The target is the putative bacterial N-acetyltransferase YjaB.

Target sequence: MIRKFETRDTESIVDVWLSASKLAHPFLSDSFLKKETDNVRNLYLPNAETWVADVDGSVVGFIALLGNEVGGLFVDPHFHGRKLGKALVDQAVSLHGLIELEVFKHNKIGRKFYARYGFEKISEGYNDMSEQFVLRLRYSA

Starting minibinder: SFMLKMAERFFRKAGNNNEALEKHAKFIIEQMKALEMDPELIKKFEELFEEYKGDPEKLKELLRELIKEMYKWFRKKAAEQ

All structures and effects on binding are computed predictions, not measurements.

The first candidate makes the swaps E8D and K13R in helix 1 of the starting design, which serves as the template until a candidate outranks it. Binder E8 hydrogen-bonds to target N127 and lies against M129, while binder K13 only grazes target L66 and E69. The candidate ranks worse and is set aside. Neither new side chain can be placed with confidence. The shorter aspartate may fall short of N127, but either swap could be responsible.

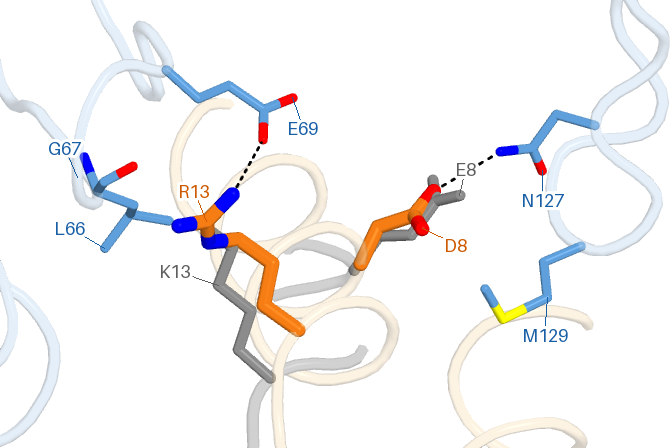
K13R and E8D near target L66, E69, N127 and M129, with old side chains in gray, new ones in orange and target residues in blue. Dashes in these pictures mark polar contacts in a single prediction; a bond that most other predictions lack is treated as absent in the text.

H24L in helix 2 is paired with K72R in helix 4. The histidine rests against target L43, and the lysine has no lasting contact with the target. This candidate is predicted to bind far more tightly and becomes the template. Binder L24 makes no stable target contact, whereas R72 forms a salt bridge with target E131. Arginine's longer reach toward this acidic residue plausibly helps, though its effect cannot be separated from that of the leucine.

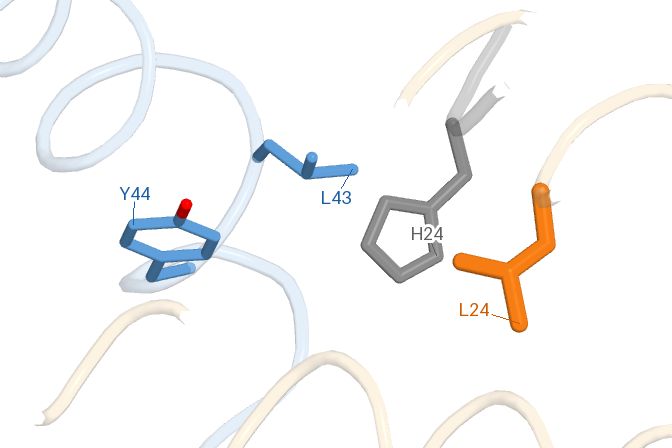
H24L beside target L43 and Y44.

I28L in helix 2 and L63I in helix 4 change binder residues that do not consistently touch the target. The result is expected to be a stronger binder, and both swaps enter the template. The new residues also stay off the target, so their contacts do not explain the gain.

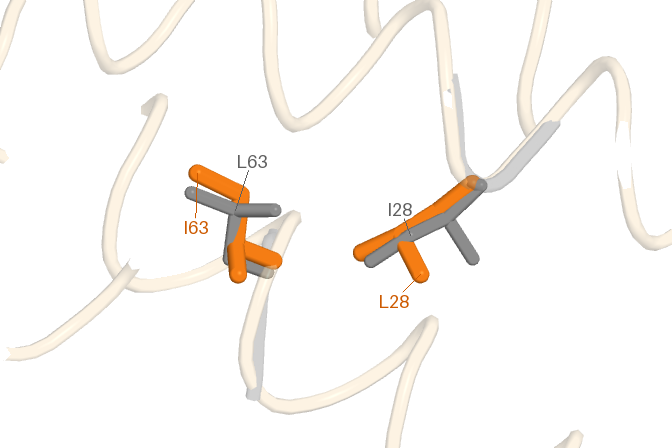
I28L and L63I, with no target residue near enough to be drawn.

R75Y replaces a helix 4 arginine that hydrogen-bonds to the backbone of target S130, forms a salt bridge with E131 and touches Q132. The candidate ranks about level with the template and is not adopted. Tyrosine retains the hydrogen bond and lies against S130 and Q132, suggesting that this particular salt bridge is dispensable.

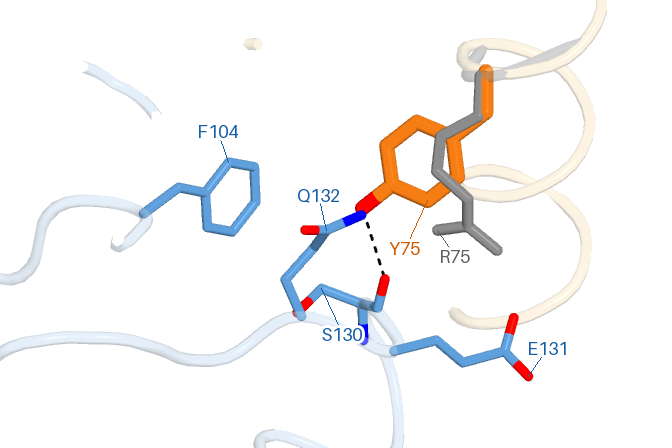
R75Y with target F104, S130, E131 and Q132.

W73I and A78V are made together in helix 4. The tryptophan covers target F27 and L28, and the alanine sits at the edge of target F27. Predicted binding is far weaker. Binder V78 now meets target F27, but I73 has no stable hold on the target. A small branched side chain probably cannot replace the broad indole ring against this hydrophobic loop, although the valine may share the blame.

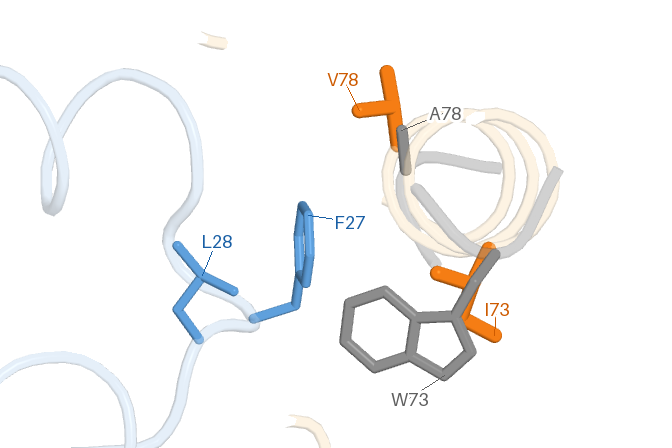
W73I and A78V next to target F27 and L28.

Also in helix 4, R72N removes the arginine paired with target E131, and F74I replaces a ring lying against target F27 and L28. The candidate ranks far worse. Binder N72 hardly reaches E131, and I74 keeps only target F27. Binder K68 gains a salt bridge to E131, which apparently does not offset the loss of the arginine, the ring or both.

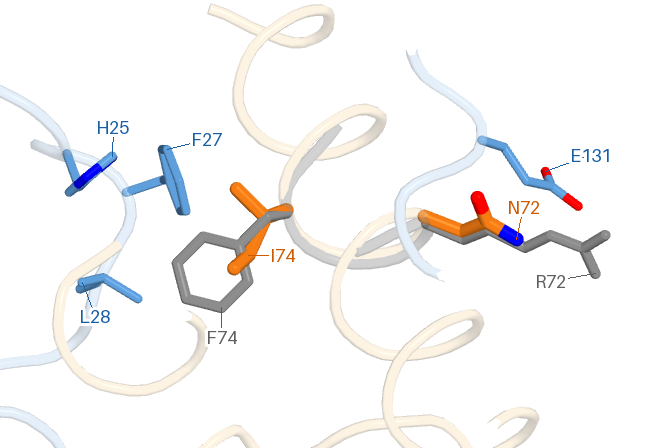
F74I and R72N with target H25, F27, L28 and E131.

The next candidate carries M6R and R9I in helix 1, where the methionine touches target Y44 and L66 and the arginine touches L66. Predicted binding is essentially unchanged, and the template stays. Binder R6 lies along target L43 and Y44, and I9 meets target L66 and E69. Neighboring residues both gain and lose contacts, so the effects may cancel.

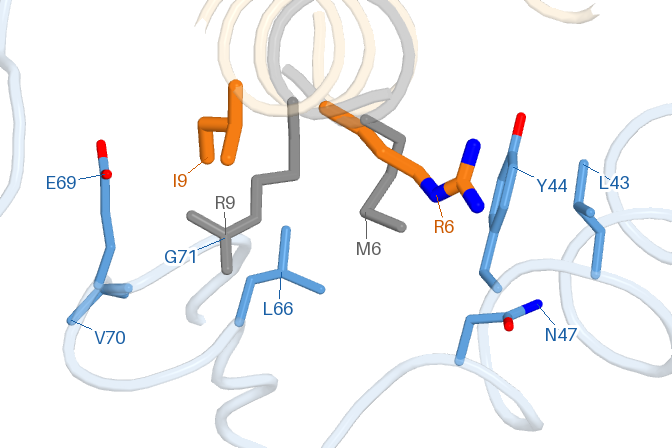
M6R and R9I among target L43, Y44, L66 and E69.

K68M is combined with F74Q. Binder K68 forms a salt bridge with target D128 and touches M129 and E131, while F74 rests on target F27 and L28. This design is expected to be a much weaker binder. Methionine keeps the packing but loses the salt bridge, and glutamine loses target L28. Both replacements of F74 thus accompany large losses, which suggests that the ring matters, although neither is made alone.

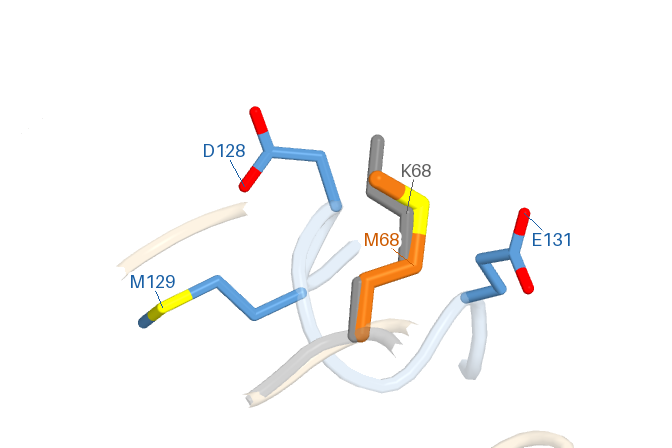
K68M beside target D128, M129 and E131.

F10L in helix 1 comes with E22K in helix 2. The phenylalanine sits against target L43 and N47, and the glutamate has no regular partner on the target. The pair ranks far below the template. Neither new residue holds a target contact. Since position 22 is off the interface before and after, losing the ring at position 10 is the likelier cause.

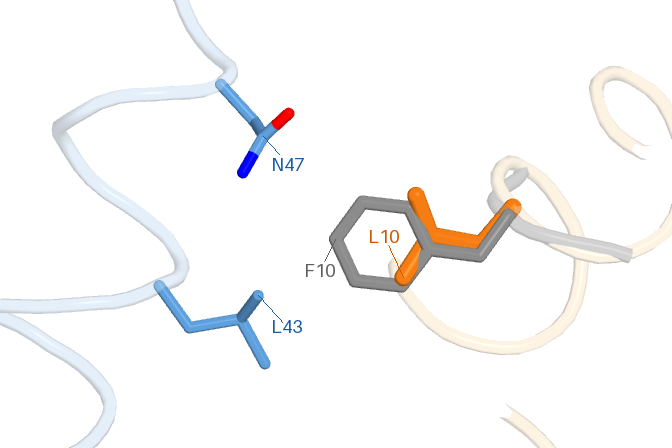
F10L near target L43 and N47.

R75T puts a small polar residue in place of the arginine that engages target S130, E131 and Q132. The ranking hardly moves, and the template keeps R75. Threonine gives up the hydrogen bond and the salt bridge and only brushes Q132. Together with R75Y, this implies that position 75 contributes less than its contacts suggest.

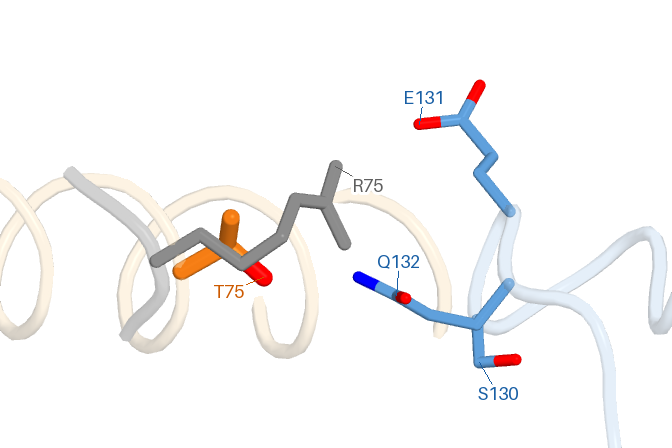
R75T with target S130, E131 and Q132.

M3A and Y71M affect helices 1 and 4. Binder M3 touches target F32 and E36, and Y71 lies against target F104, M129 and S130. The candidate is predicted to bind far more weakly. Binder A3 touches target Y44 instead, M71 loses target M129, and binder F2 parts from target G71 and G72. Reduced packing at either site could be the cause, and new salt bridges from binder K5 to target E69 and E102 do not appear to compensate.

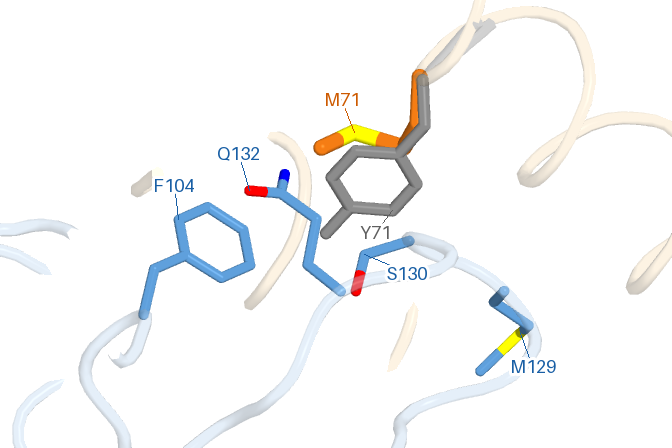
Y71M among target F104, M129, S130 and Q132.

F2N alone replaces a helix 1 ring nestled among target Y44, A64, G71, G72 and F74. A weaker binder is expected. The asparagine retains only target F74, probably because a short polar amide neither fills this largely nonpolar pocket nor matches its chemistry.

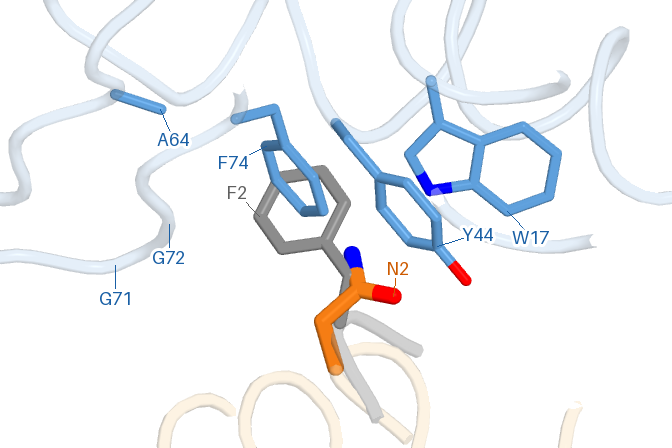
F2N with target W17, Y44, A64, G71, G72 and F74.

R9Y exchanges the helix 1 arginine that leans on target L66. The candidate ranks better and becomes the template. Tyrosine touches the same leucine, and binder F2 gains contact with target W17. An uncharged ring likely suits the nonpolar surface of L66 better than a flexible, charged chain does.

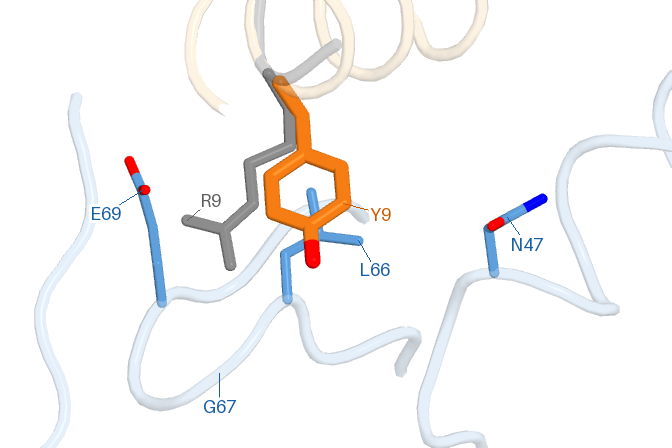
R9Y near target N47, L66, G67 and E69.

Y9H and R12K change that tyrosine on target L66 and a helix 1 arginine that forms a salt bridge with target E69. The design is predicted to bind about as tightly as the template, which is retained. Histidine stays on L66, while lysine makes no lasting target contact. A smaller ring seems adequate here, and the bridge to E69 appears inessential, unless the two swaps offset each other.

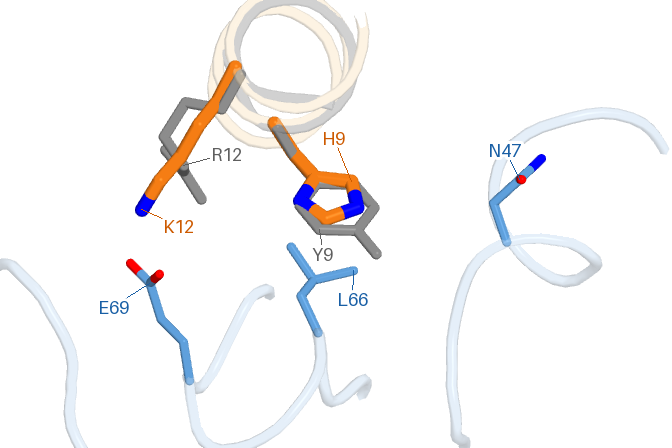
Y9H and R12K with target N47, L66 and E69.

Y9M substitutes a flexible nonpolar chain for the ring against target L66. This candidate ranks worse. Methionine keeps L66 and also reaches target E69 and G71, while binder F2 loses target A64. The wider contact brings no predicted benefit, suggesting that a flat, rigid shape matters more at position 9 than hydrophobicity alone.

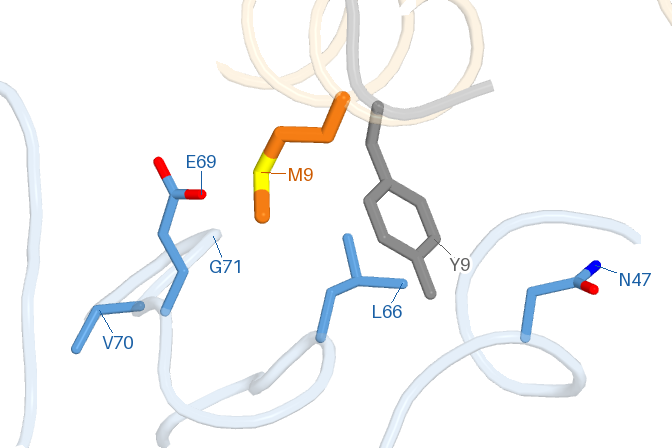
Y9M among target N47, L66, E69 and G71.

F11V shrinks a helix 1 residue that touches target M129. No clear change in binding is predicted, and the swap is not kept. Valine lacks a stable target contact, while binder K13 gains a hydrogen bond to target N47. The ring may be expendable because helix 4 also covers M129, or the new bond may compensate.

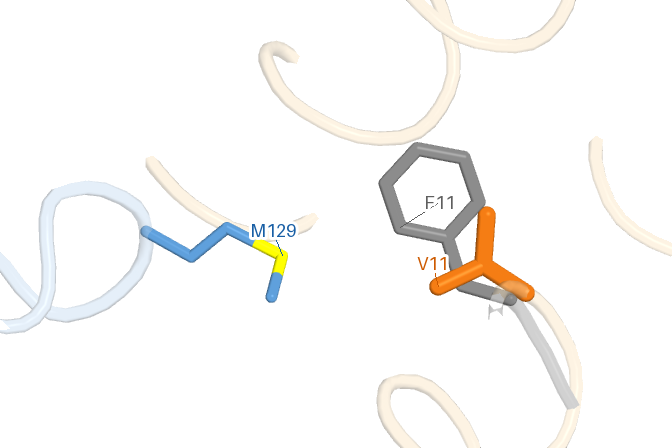
F11V beside target M129.

K77L replaces a helix 4 lysine that lies along target F27. The candidate is predicted to bind more weakly. Leucine still touches that ring, but binder F74 loses target H25. The branched side chain may disturb the fit against this loop, though the contacts offer only a partial explanation.

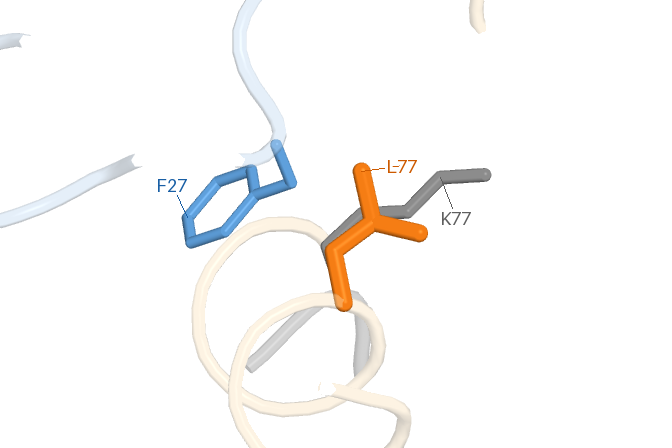
K77L next to target F27.

Y9F removes the hydroxyl from the tyrosine resting on target L66. The two designs rank about equally, so the template keeps Y9. Phenylalanine preserves the contact with L66, consistent with the ring, rather than its hydroxyl, being the useful feature.

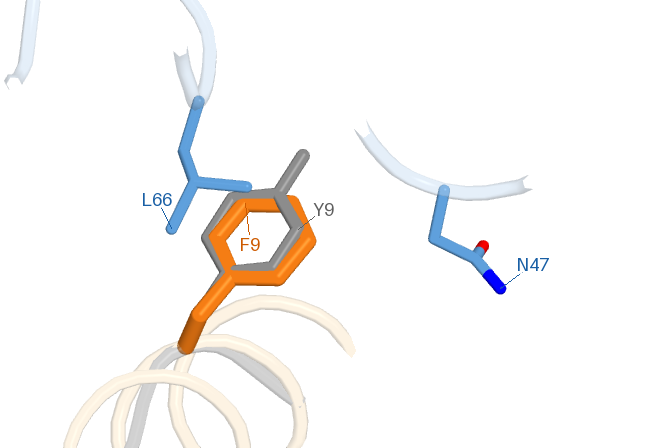
Y9F with target N47 and L66.

F10I places a branched aliphatic residue where the binder's ring meets target L43 and N47. It is expected to be a far weaker binder. Isoleucine only skims L43. Nearby, binder F2 loses target W17, and M3 moves from target F32 and E36 to Y44. This single swap supports the reading of F10L: the phenylalanine seems to provide reach that the shorter side chains lack, and it may help seat helix 1.

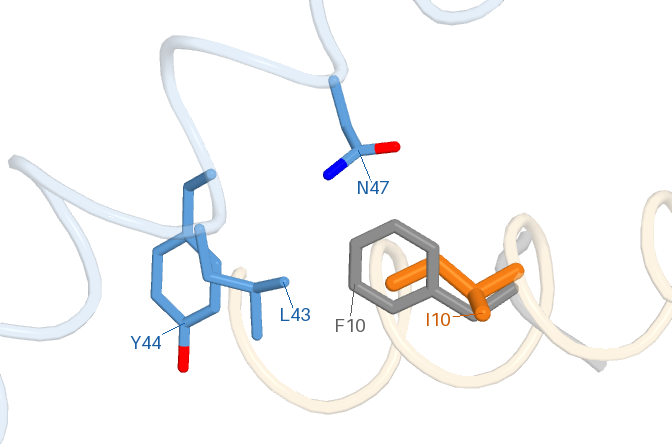
F10I near target L43, Y44 and N47.

The best design overall carries H24L, K72R, I28L, L63I and R9Y. It ranks far better than the start, and its interface is predicted with confidence.

Final sequence: SFMLKMAEYFFRKAGNNNEALEKLAKFLIEQMKALEMDPELIKKFEELFEEYKGDPEKLKELIRELIKEMYRWFRKKAAEQ

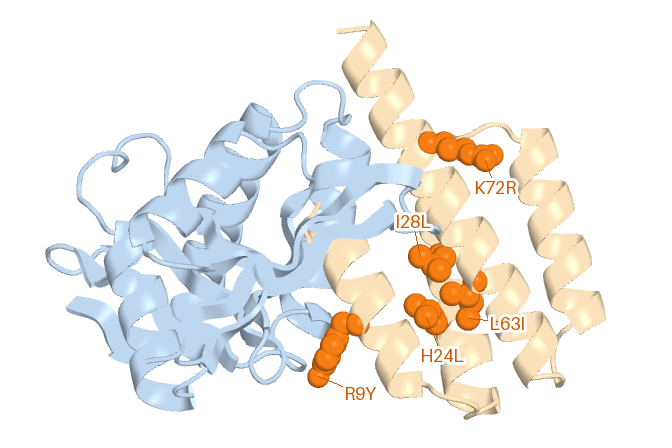
The whole final complex, with the target in pale blue, the binder in pale orange and the side chains that differ from the start as orange spheres.

The predictions favor a binder that presents aromatic rings to the nonpolar patches of YjaB. On helix 1, F10 against target L43 and N47 has the clearest support, followed by F2 in the pocket lined by target W17, Y44 and F74. Position 9 does best with a ring on target L66, with tyrosine and phenylalanine ranking alike and histidine apparently tolerated. On helix 4, the favored residues are W73 and F74 against target F27 and L28, and Y71 against target F104 and M129. The evidence for those three, as for binder M3, comes only from paired swaps.

Basic residues at binder positions 68 and 72, facing target D128 and E131, also appear favorable, again on paired evidence, and lysine is preferred to leucine at 77. Binder L24, L28 and I63 accompany gains without holding the target directly. Positions 11, 12 and 75 tolerate the replacements tried, so not every salt bridge or packing contact needs preserving. The predictions argue against aliphatic replacements for the key rings, against small polar residues at positions 2 and 74, and against judging a swap only by how much of the target it touches.